Mutating a nanobody against a MAGE domain-containing protein

The starting design is a nanobody of 119 residues that lies against a largely helical surface of its target, a MAGE domain-containing protein from Ditrysia. It touches that surface with all three binding loops (CDR1, CDR2 and CDR3) and with part of its framework. Every structure and outcome described here is computed, and none has been measured.

Target sequence: MSKRKSNKSIADVDVPDLKEAVIECVRFIVCREGSKIPIKRAEVVKHLETTCSTPSNLVNKVVLEANNTLKRVYGYKLIQIEKKSDPKYIIVLDEDCESLDSSTLDQDQRRLLISALLHIFMSGGPVKEDDMWMFLSEAGVLDENDYAGRKIMTKTFTRQMYLTYTKVGDGDMARTVFDWGQRATEELPKMYLLKKMAEAFEKSPDHWCEQYKAATEETGSNT

Starting nanobody: QVQLVESGGGLVQAGGSLRLSCAASGSTLNVLISGWYRQAPGKQRELVATIILVMGTMYADSVKGRFTISRDNAKNTVYLQMNSLKPEDTAVYYCRHLDLGIPDSFTYWGQGTQVTVSS

Structure prediction before any mutation:
């Protein structure tokens, strides 16, 4: 019995089954999470093209389905970092998941990061680099001469998007400031910080009135 | 292994002043938030004052204007200056340090120092 092969032109080719591409996308993302370095969209496109022959115009759909798998299986969500010409991805804990971040940061690095983020939060905005160094030294978290720790602040945490480290101003008045990075905003909501502090001091989160207002505005995006 | 040692308690007449100290000892202590608590006989422990790393202070309403919390990072010591003391301030005073981490927050308590205010 001769079974005719489907006569398909380029215009008639069905979209391939994306299940294998989604699985590979999830594997690619999860295998790189340990470094906390943002994954360039171009890397995802190339990887799926190379391993699954996935057309580049389907990558957005593959990534969307991969995000569903990341949420369901791993408790993560995928965040696209919106830069003009260089889109990147990070994964963060899904806010509906009770799992705490099992970060690759050691305990000292976590304390350093939390101290910096708390200082910025309590200061009401970006903190000048010199003020940050003075604060961390006064707090006993990072000595003034700990240049390796300063590199963690300016390079590692910046690359991982926990902090921003940006120059503001012109010429002789130029200063570099630290602020919250998008990974920190997604993983460490200000209301969560206040609730942990309130729990530890046996008070309500509004015990710190101005910070409570700021944290409420962060979580109350729709009225 | 962090230890907190309170000092400066004692007996004082109403209207007087005392300064409590809380010195932290041990290896690297990353103290971000410090607080003073008190517990009178037969009552629950209550928060008196908090300080977030030399930046912000908060006080219980019953002590506002009379008590001042401060911190000396060079000495790794937190202070509570208590002025215009009243018999109602009689309690054991405890210092507390919070090393805020996620997921691991660590709380350290002192052993307490007695403050007695006589009329």

Residues are numbered sequentially along each chain, without an antibody numbering scheme. At the outset, the binder's Ile33, Tyr37, Leu47 and Thr50 gather around target Phe201. CDR2 covers target His119, Met122, Phe135 and Ala139, while CDR3 reaches target Arg110, Arg111 and Ile114. Each round mutates the template, meaning the best design so far, and is judged against it.

Round 1. Two CDR3 mutations come together, Asp99 to Leu and Pro103 to Tyr. Asp99 forms a salt bridge with target Arg111, and Pro103 rests on the target's Leu100. What follows from replacing both? Prediction: the modelled interface deteriorates, and the template stays. The variant has no reliable pose, so its contacts cannot be read. Losing a charge pair and losing proline's restraint on the loop are both plausible causes, which this round cannot separate.

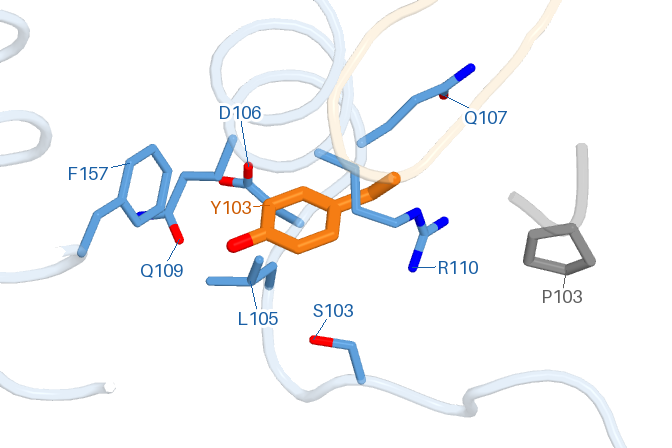
Binder Pro103 to Tyr near target Gln107, Arg110 and Phe157, with the variant laid onto the earlier pose; in the close-ups the old side chain is gray, the new one orange and the target's residues blue. Here and below, any dashes link polar atoms that lie close in one sampled model; a bond that most other predictions lack is treated as absent in the text.

Round 2. The mutation is Val54 to Arg in CDR2, where the valine only grazes target Glu138. How does a long, positively charged side chain fare here? Prediction: the modelled interface improves greatly, and the variant becomes the template. Arg54 forms salt bridges with target Asp131 and Glu138 and lies against Phe135. Binder Leu32 also gains contact with target Phe135 and Ala139, although binder Asn73 loses a hydrogen bond to the Glu138 backbone. Arginine probably succeeds by reaching two acidic groups that valine can neither span nor complement.

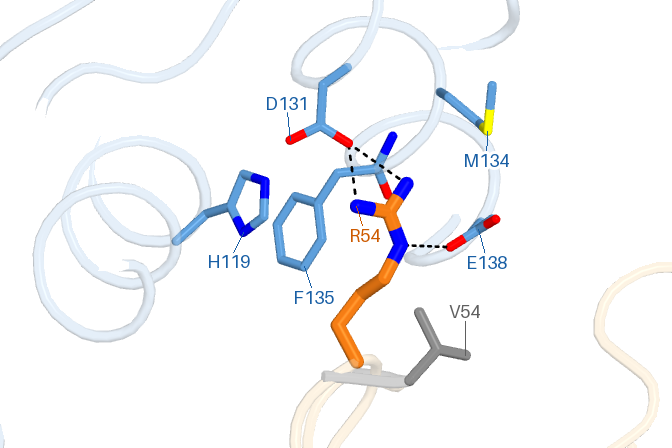
Binder Val54 to Arg, with target Asp131, Phe135 and Glu138.

Round 3. Asn30 to Gly and Ser34 to Met both fall in CDR1. Asn30 hydrogen-bonds to target Ser115 and touches Val141, whereas Ser34 has no consistent contact with the target. What does the pair do? Prediction: the modelled interface improves, and both mutations join the template. Gly30 only brushes target residues 139 to 141, and Met34 makes no steady contact either. The gains lie elsewhere: binder Met58 meets target Lys203, and binder Leu100 meets target Ile114 and forms a backbone hydrogen bond to Arg110. The loops may be settling differently, but neither mutation can be credited alone.

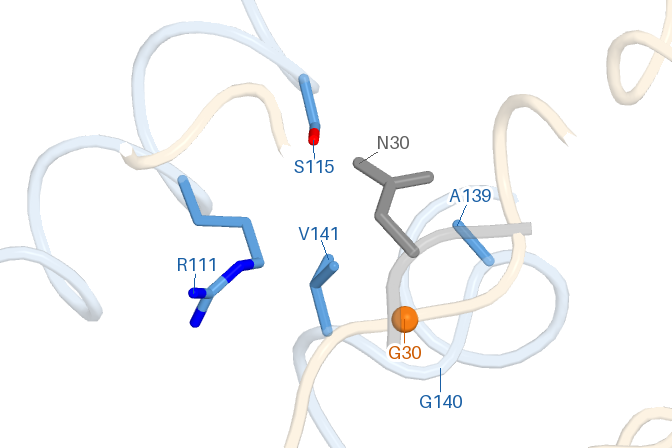
Binder Asn30 to Gly, with target Ser115, Ala139, Gly140 and Val141.

Round 4. Ile52 to Phe in CDR2 is paired with Ile102 to Thr in CDR3. Ile52 sits against target Met197 and Phe201, and Ile102 lightly touches target Gln107 and Arg110. How does this variant compare? Prediction: the modelled interface deteriorates, so neither mutation is kept. Phe52 adds target Leu118 and Met122 to its partners, while Thr102 remains peripheral. However, binder Met55 loses target Leu118 and Met197, and binder Thr50 loses Ala200. The ring may be displacing its neighbours, though the threonine could also contribute.

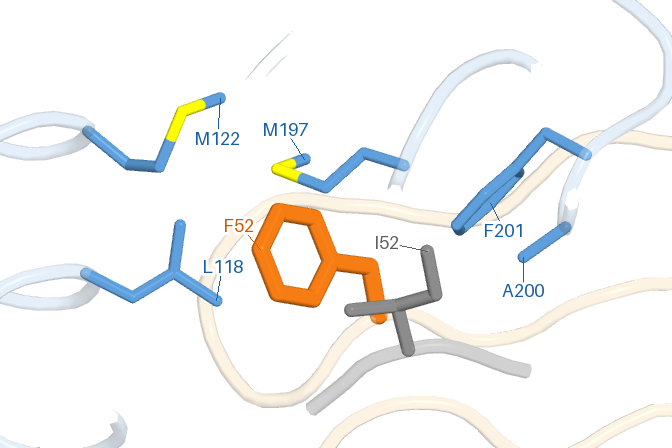
Binder Ile52 to Phe, with target Leu118, Met122, Met197 and Phe201.

Round 5. Binder Leu100 in CDR3 lies on target Ile114, and its backbone hydrogen-bonds to target Arg110. What is the effect of Leu100 to Asp? Prediction: the modelled interface deteriorates sharply, and the mutation is dropped. No dependable pose emerges. A likely reason is that a carboxylate beside Ile114 would have to shed water while giving up leucine's hydrophobic contact.

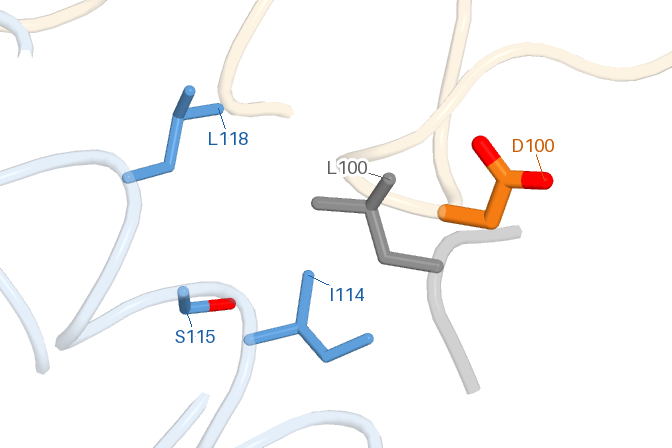
Binder Leu100 to Asp, with target Ile114, Ser115 and Leu118.

Round 6. Binder Arg54 pairs with target Asp131 and Glu138 and leans on Phe135. What happens with Arg54 to Lys, which has the same charge? Prediction: with lysine the modelled interface deteriorates, and arginine stays. Lys54 keeps Phe135 and the Glu138 salt bridge but misses Asp131. Binder Ile52 also loses target Met197, and binder Met58 loses Lys203. Arginine's broad guanidinium group seems able to serve both acids, whereas lysine's single amino group serves one.

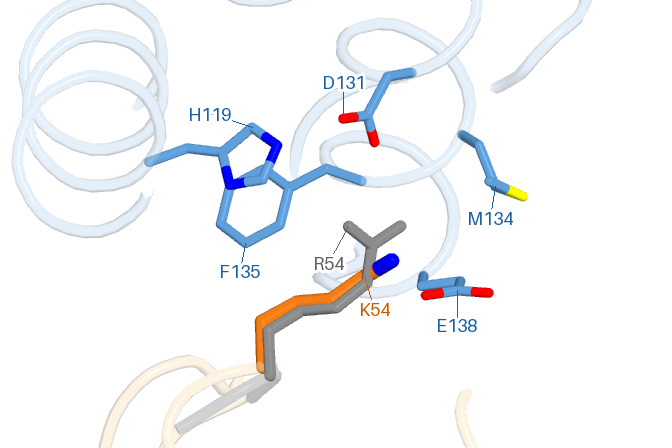
Binder Arg54 to Lys, with target Asp131, Phe135 and Glu138.

Round 7. The mutation is Gly56 to Phe in CDR2, where the glycine makes only faint contact with target Phe201. What does adding a ring do? Prediction: the modelled interface deteriorates markedly, leaving the template unchanged. Phe56 reaches target Met122, but the binder shifts. Despite some new contacts, binder Thr50 loses its packing and hydrogen bond with target Ala200, and binder Leu47 leaves Glu202. The original pose may depend on glycine's small size or its backbone freedom.

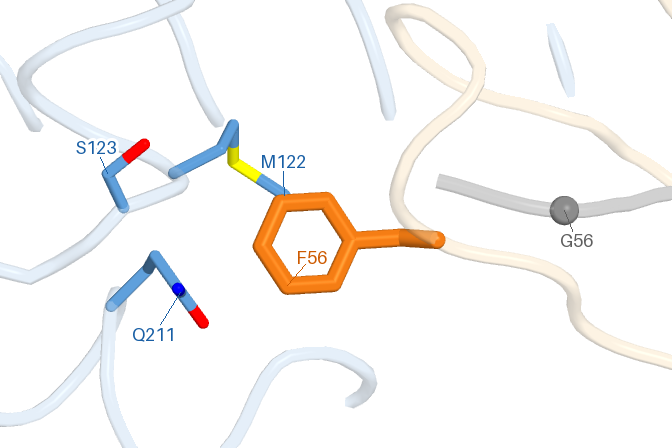
Binder Gly56 to Phe, with target Met122, Ser123 and Gln211.

Round 8. Arg54 to Pro replaces the binder side chain that bridges target Asp131 and Glu138 and touches Phe135. How does the design respond? Prediction: there is a large deterioration in the modelled interface, and the template keeps arginine. Pro54 touches target His119 and Phe135 but forms neither salt bridge, and binder Thr50 comes away from target Ala200. Proline may also strain the loop. Still, the results for valine, lysine and proline all fit the idea that this position does best when it engages both acids.

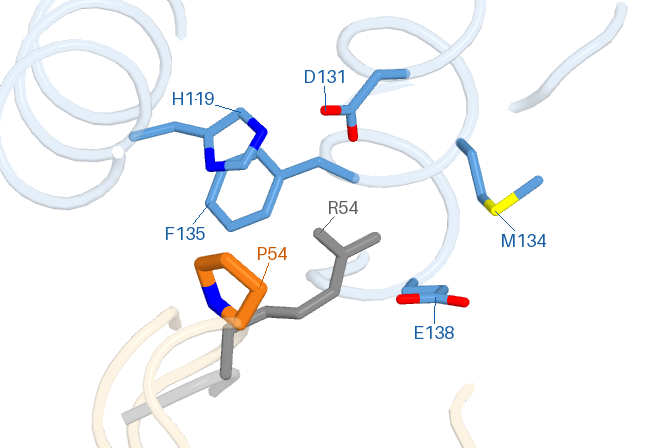
Binder Arg54 to Pro, with target His119, Asp131, Phe135 and Glu138.

Round 9. Binder Met55 in CDR2 nestles among target Leu118, Met122 and Met197. What comes of Met55 to Arg? Prediction: the modelled interface deteriorates severely, and methionine is retained. The variant cannot be placed on the target with confidence. Arginine is long and flexible like methionine, but it would presumably bury a charge among nonpolar side chains with no acid to balance it.

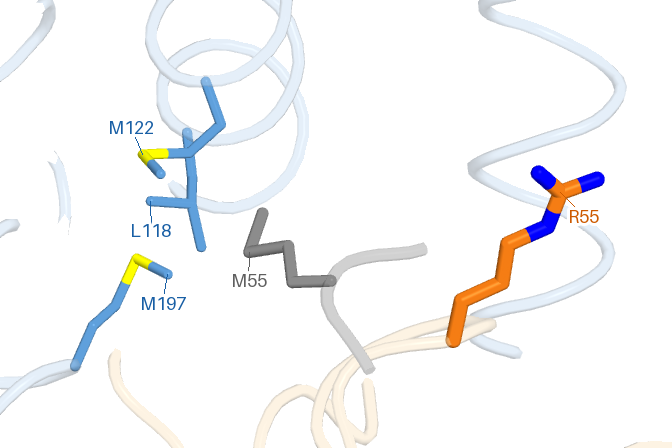
Binder Met55 to Arg near target Leu118, Met122 and Met197, with the variant laid onto the earlier pose.

Round 10. Leu32 to Lys in CDR1 accompanies Leu53 to Asn in CDR2. Leu32 touches target Ser115 and Phe135, and Leu53 covers target Phe135, Glu138 and Ala139. What do two polar replacements bring? Prediction: a steep deterioration of the modelled interface follows, and both are discarded. Lys32 scarcely reaches target Ala139, and Asn53 keeps only Phe135 and Glu138. The pose moves, and binder Val31 and Thr50 lose their hydrogen bonds to the target backbone. The Phe135 surface probably prefers nonpolar cover, though each mutation's share is unknown.

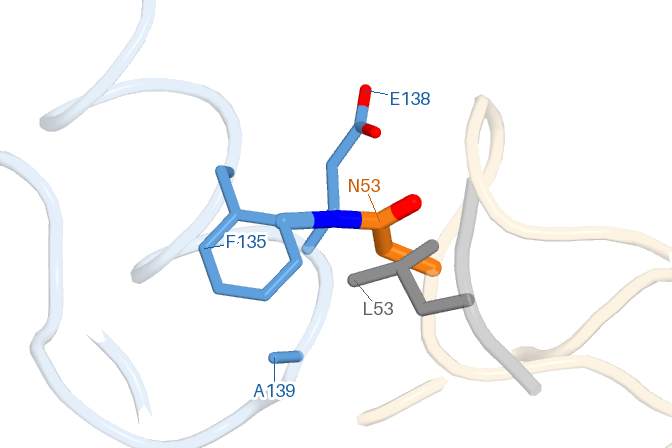
Binder Leu53 to Asn, with target Phe135, Glu138 and Ala139.

Round 11. Ile52 to Leu exchanges one isomer for another at the binder position facing target Met197 and Phe201. What is the result? Prediction: the modelled interface deteriorates, so isoleucine remains. Leu52 touches the same two residues, yet binder Thr50 loses its packing and hydrogen bond with target Ala200, and binder Met55 loses Leu118. Similar losses accompanied phenylalanine in round 4, which suggests that isoleucine's branching near the backbone helps its neighbours fit.

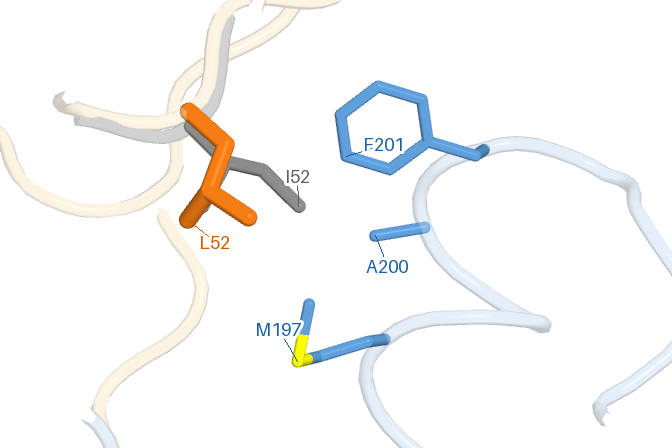
Binder Ile52 to Leu, with target Met197, Ala200 and Phe201.

Round 12. Binder Leu29 in CDR1 hydrogen-bonds through its backbone to target Arg111. How does Leu29 to Asn turn out? Prediction: the modelled interface deteriorates substantially, and the template stands. Asn29 touches Arg111 without that hydrogen bond, and binder Leu47 and Thr50 lose hold of target Glu202 and Ala200, respectively. The leucine side chain may help position CDR1, but the contacts do not explain the more distant losses.

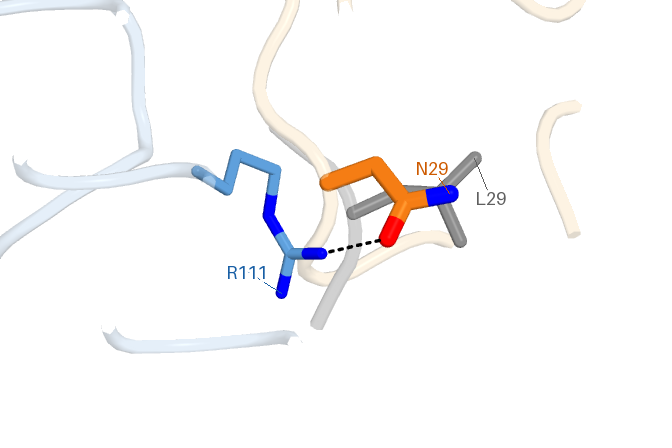
Binder Leu29 to Asn, with target Arg111.

Round 13. The mutation is Ile102 to Trp in CDR3, where the isoleucine just skims target Gln107 and Arg110. What does a large aromatic side chain do here? Prediction: the modelled interface improves strongly, making this variant the template. Trp102 lies against target Glu187, Leu188, Pro189 and Tyr192 and hydrogen-bonds to the Glu187 backbone. Binder Leu98 and Leu100 gain target Lys196, while binder Leu100 and Pro103 give up their links to Arg110. The indole, with its broad face and hydrogen-bond donor, appears to anchor the loop on a patch that isoleucine leaves unused in the previous template.

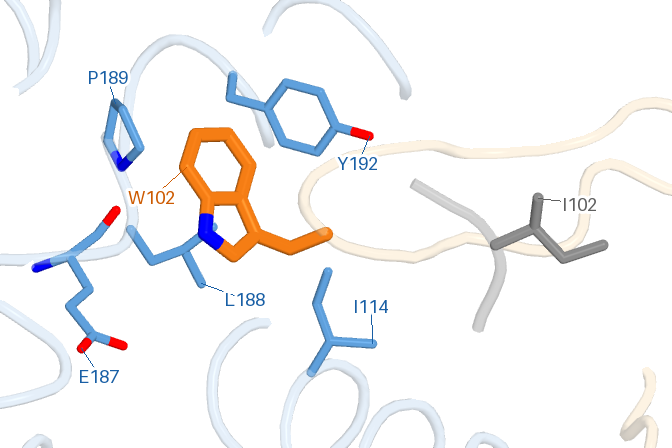
Binder Ile102 to Trp near target Glu187, Leu188, Pro189 and Tyr192, with the old binder laid onto the new pose.

Round 14. Binder Asp99 in CDR3 holds a salt bridge with target Arg111. What is the consequence of Asp99 to Tyr? Prediction: the modelled interface deteriorates heavily, and aspartate is kept. Tyr99 finds no lasting partner on the target. Binder Leu98 loses target Lys196, and the hydrogen bond to the target's Glu138 backbone passes from binder Arg71 to Asn73. The missing charge pair is the likeliest cause, consistent with round 1, where leucine replaces this aspartate.

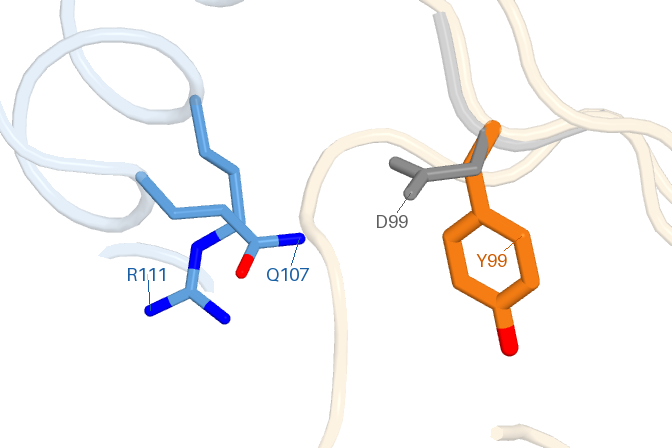
Binder Asp99 to Tyr, with target Gln107 and Arg111.

Round 15. Binder Val31 in CDR1 shares a backbone-to-backbone hydrogen bond with target Ala139. What does Val31 to Trp bring? Prediction: the modelled interface is essentially unchanged, and the template keeps valine. Trp31 preserves the hydrogen bond, and binder Leu32 gains contact with target Ser115 and Ala139. Because position 31 interacts through its backbone, the larger side chain probably has little to add.

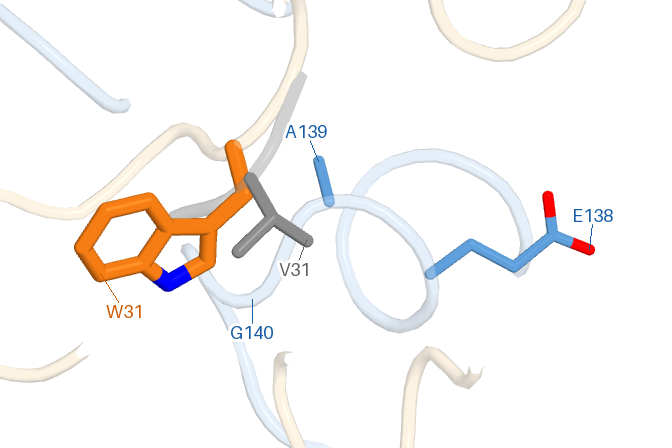
Binder Val31 to Trp, with target Glu138, Ala139 and Gly140.

The best design overall is the template from round 13, which carries Asn30 to Gly, Ser34 to Met, Val54 to Arg and Ile102 to Trp. Its modelled interface is greatly improved over the start and is predicted with confidence.

Final nanobody: QVQLVESGGGLVQAGGSLRLSCAASGSTLGVLIMGWYRQAPGKQRELVATIILRMGTMYADSVKGRFTISRDNAKNTVYLQMNSLKPEDTAVYYCRHLDLGWPDSFTYWGQGTQVTVSS

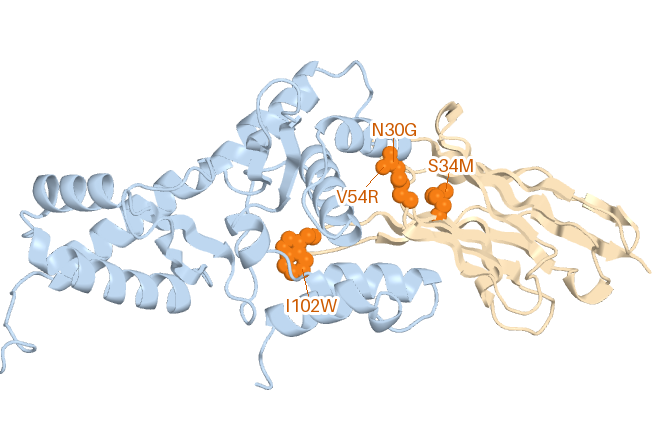
The whole final complex, with the target pale blue, the binder pale orange and the side chains that differ from the start shown as orange spheres.

For this target, the predictions favor two charged anchors on the binder: Arg54, spanning target Asp131 and Glu138, and Asp99, opposite target Arg111. They also favor a tryptophan at binder position 102, set against target Glu187, Leu188, Pro189 and Tyr192.

Between these anchors, the models prefer well-fitted nonpolar side chains. Binder Ile52 suits target Met197 and Phe201, Met55 suits target Leu118 and Met122, and Leu100 suits target Ile114. Binder Leu32 and Leu53 cover target Phe135, though they are tested only as a pair. Leucine is favored at binder position 29 and glycine at 56, while Gly30 and Met34 are supported only together. Position 31 accepts valine or tryptophan, with its backbone bond to target Ala139 intact.

The predictions argue against putting charges on the nonpolar patches, removing salt bridges, or adding bulk that displaces neighbouring residues. They also favor preserving the hydrogen bond from binder Thr50 to the backbone of target Ala200, whose loss recurs among variants with poorer modelled interfaces.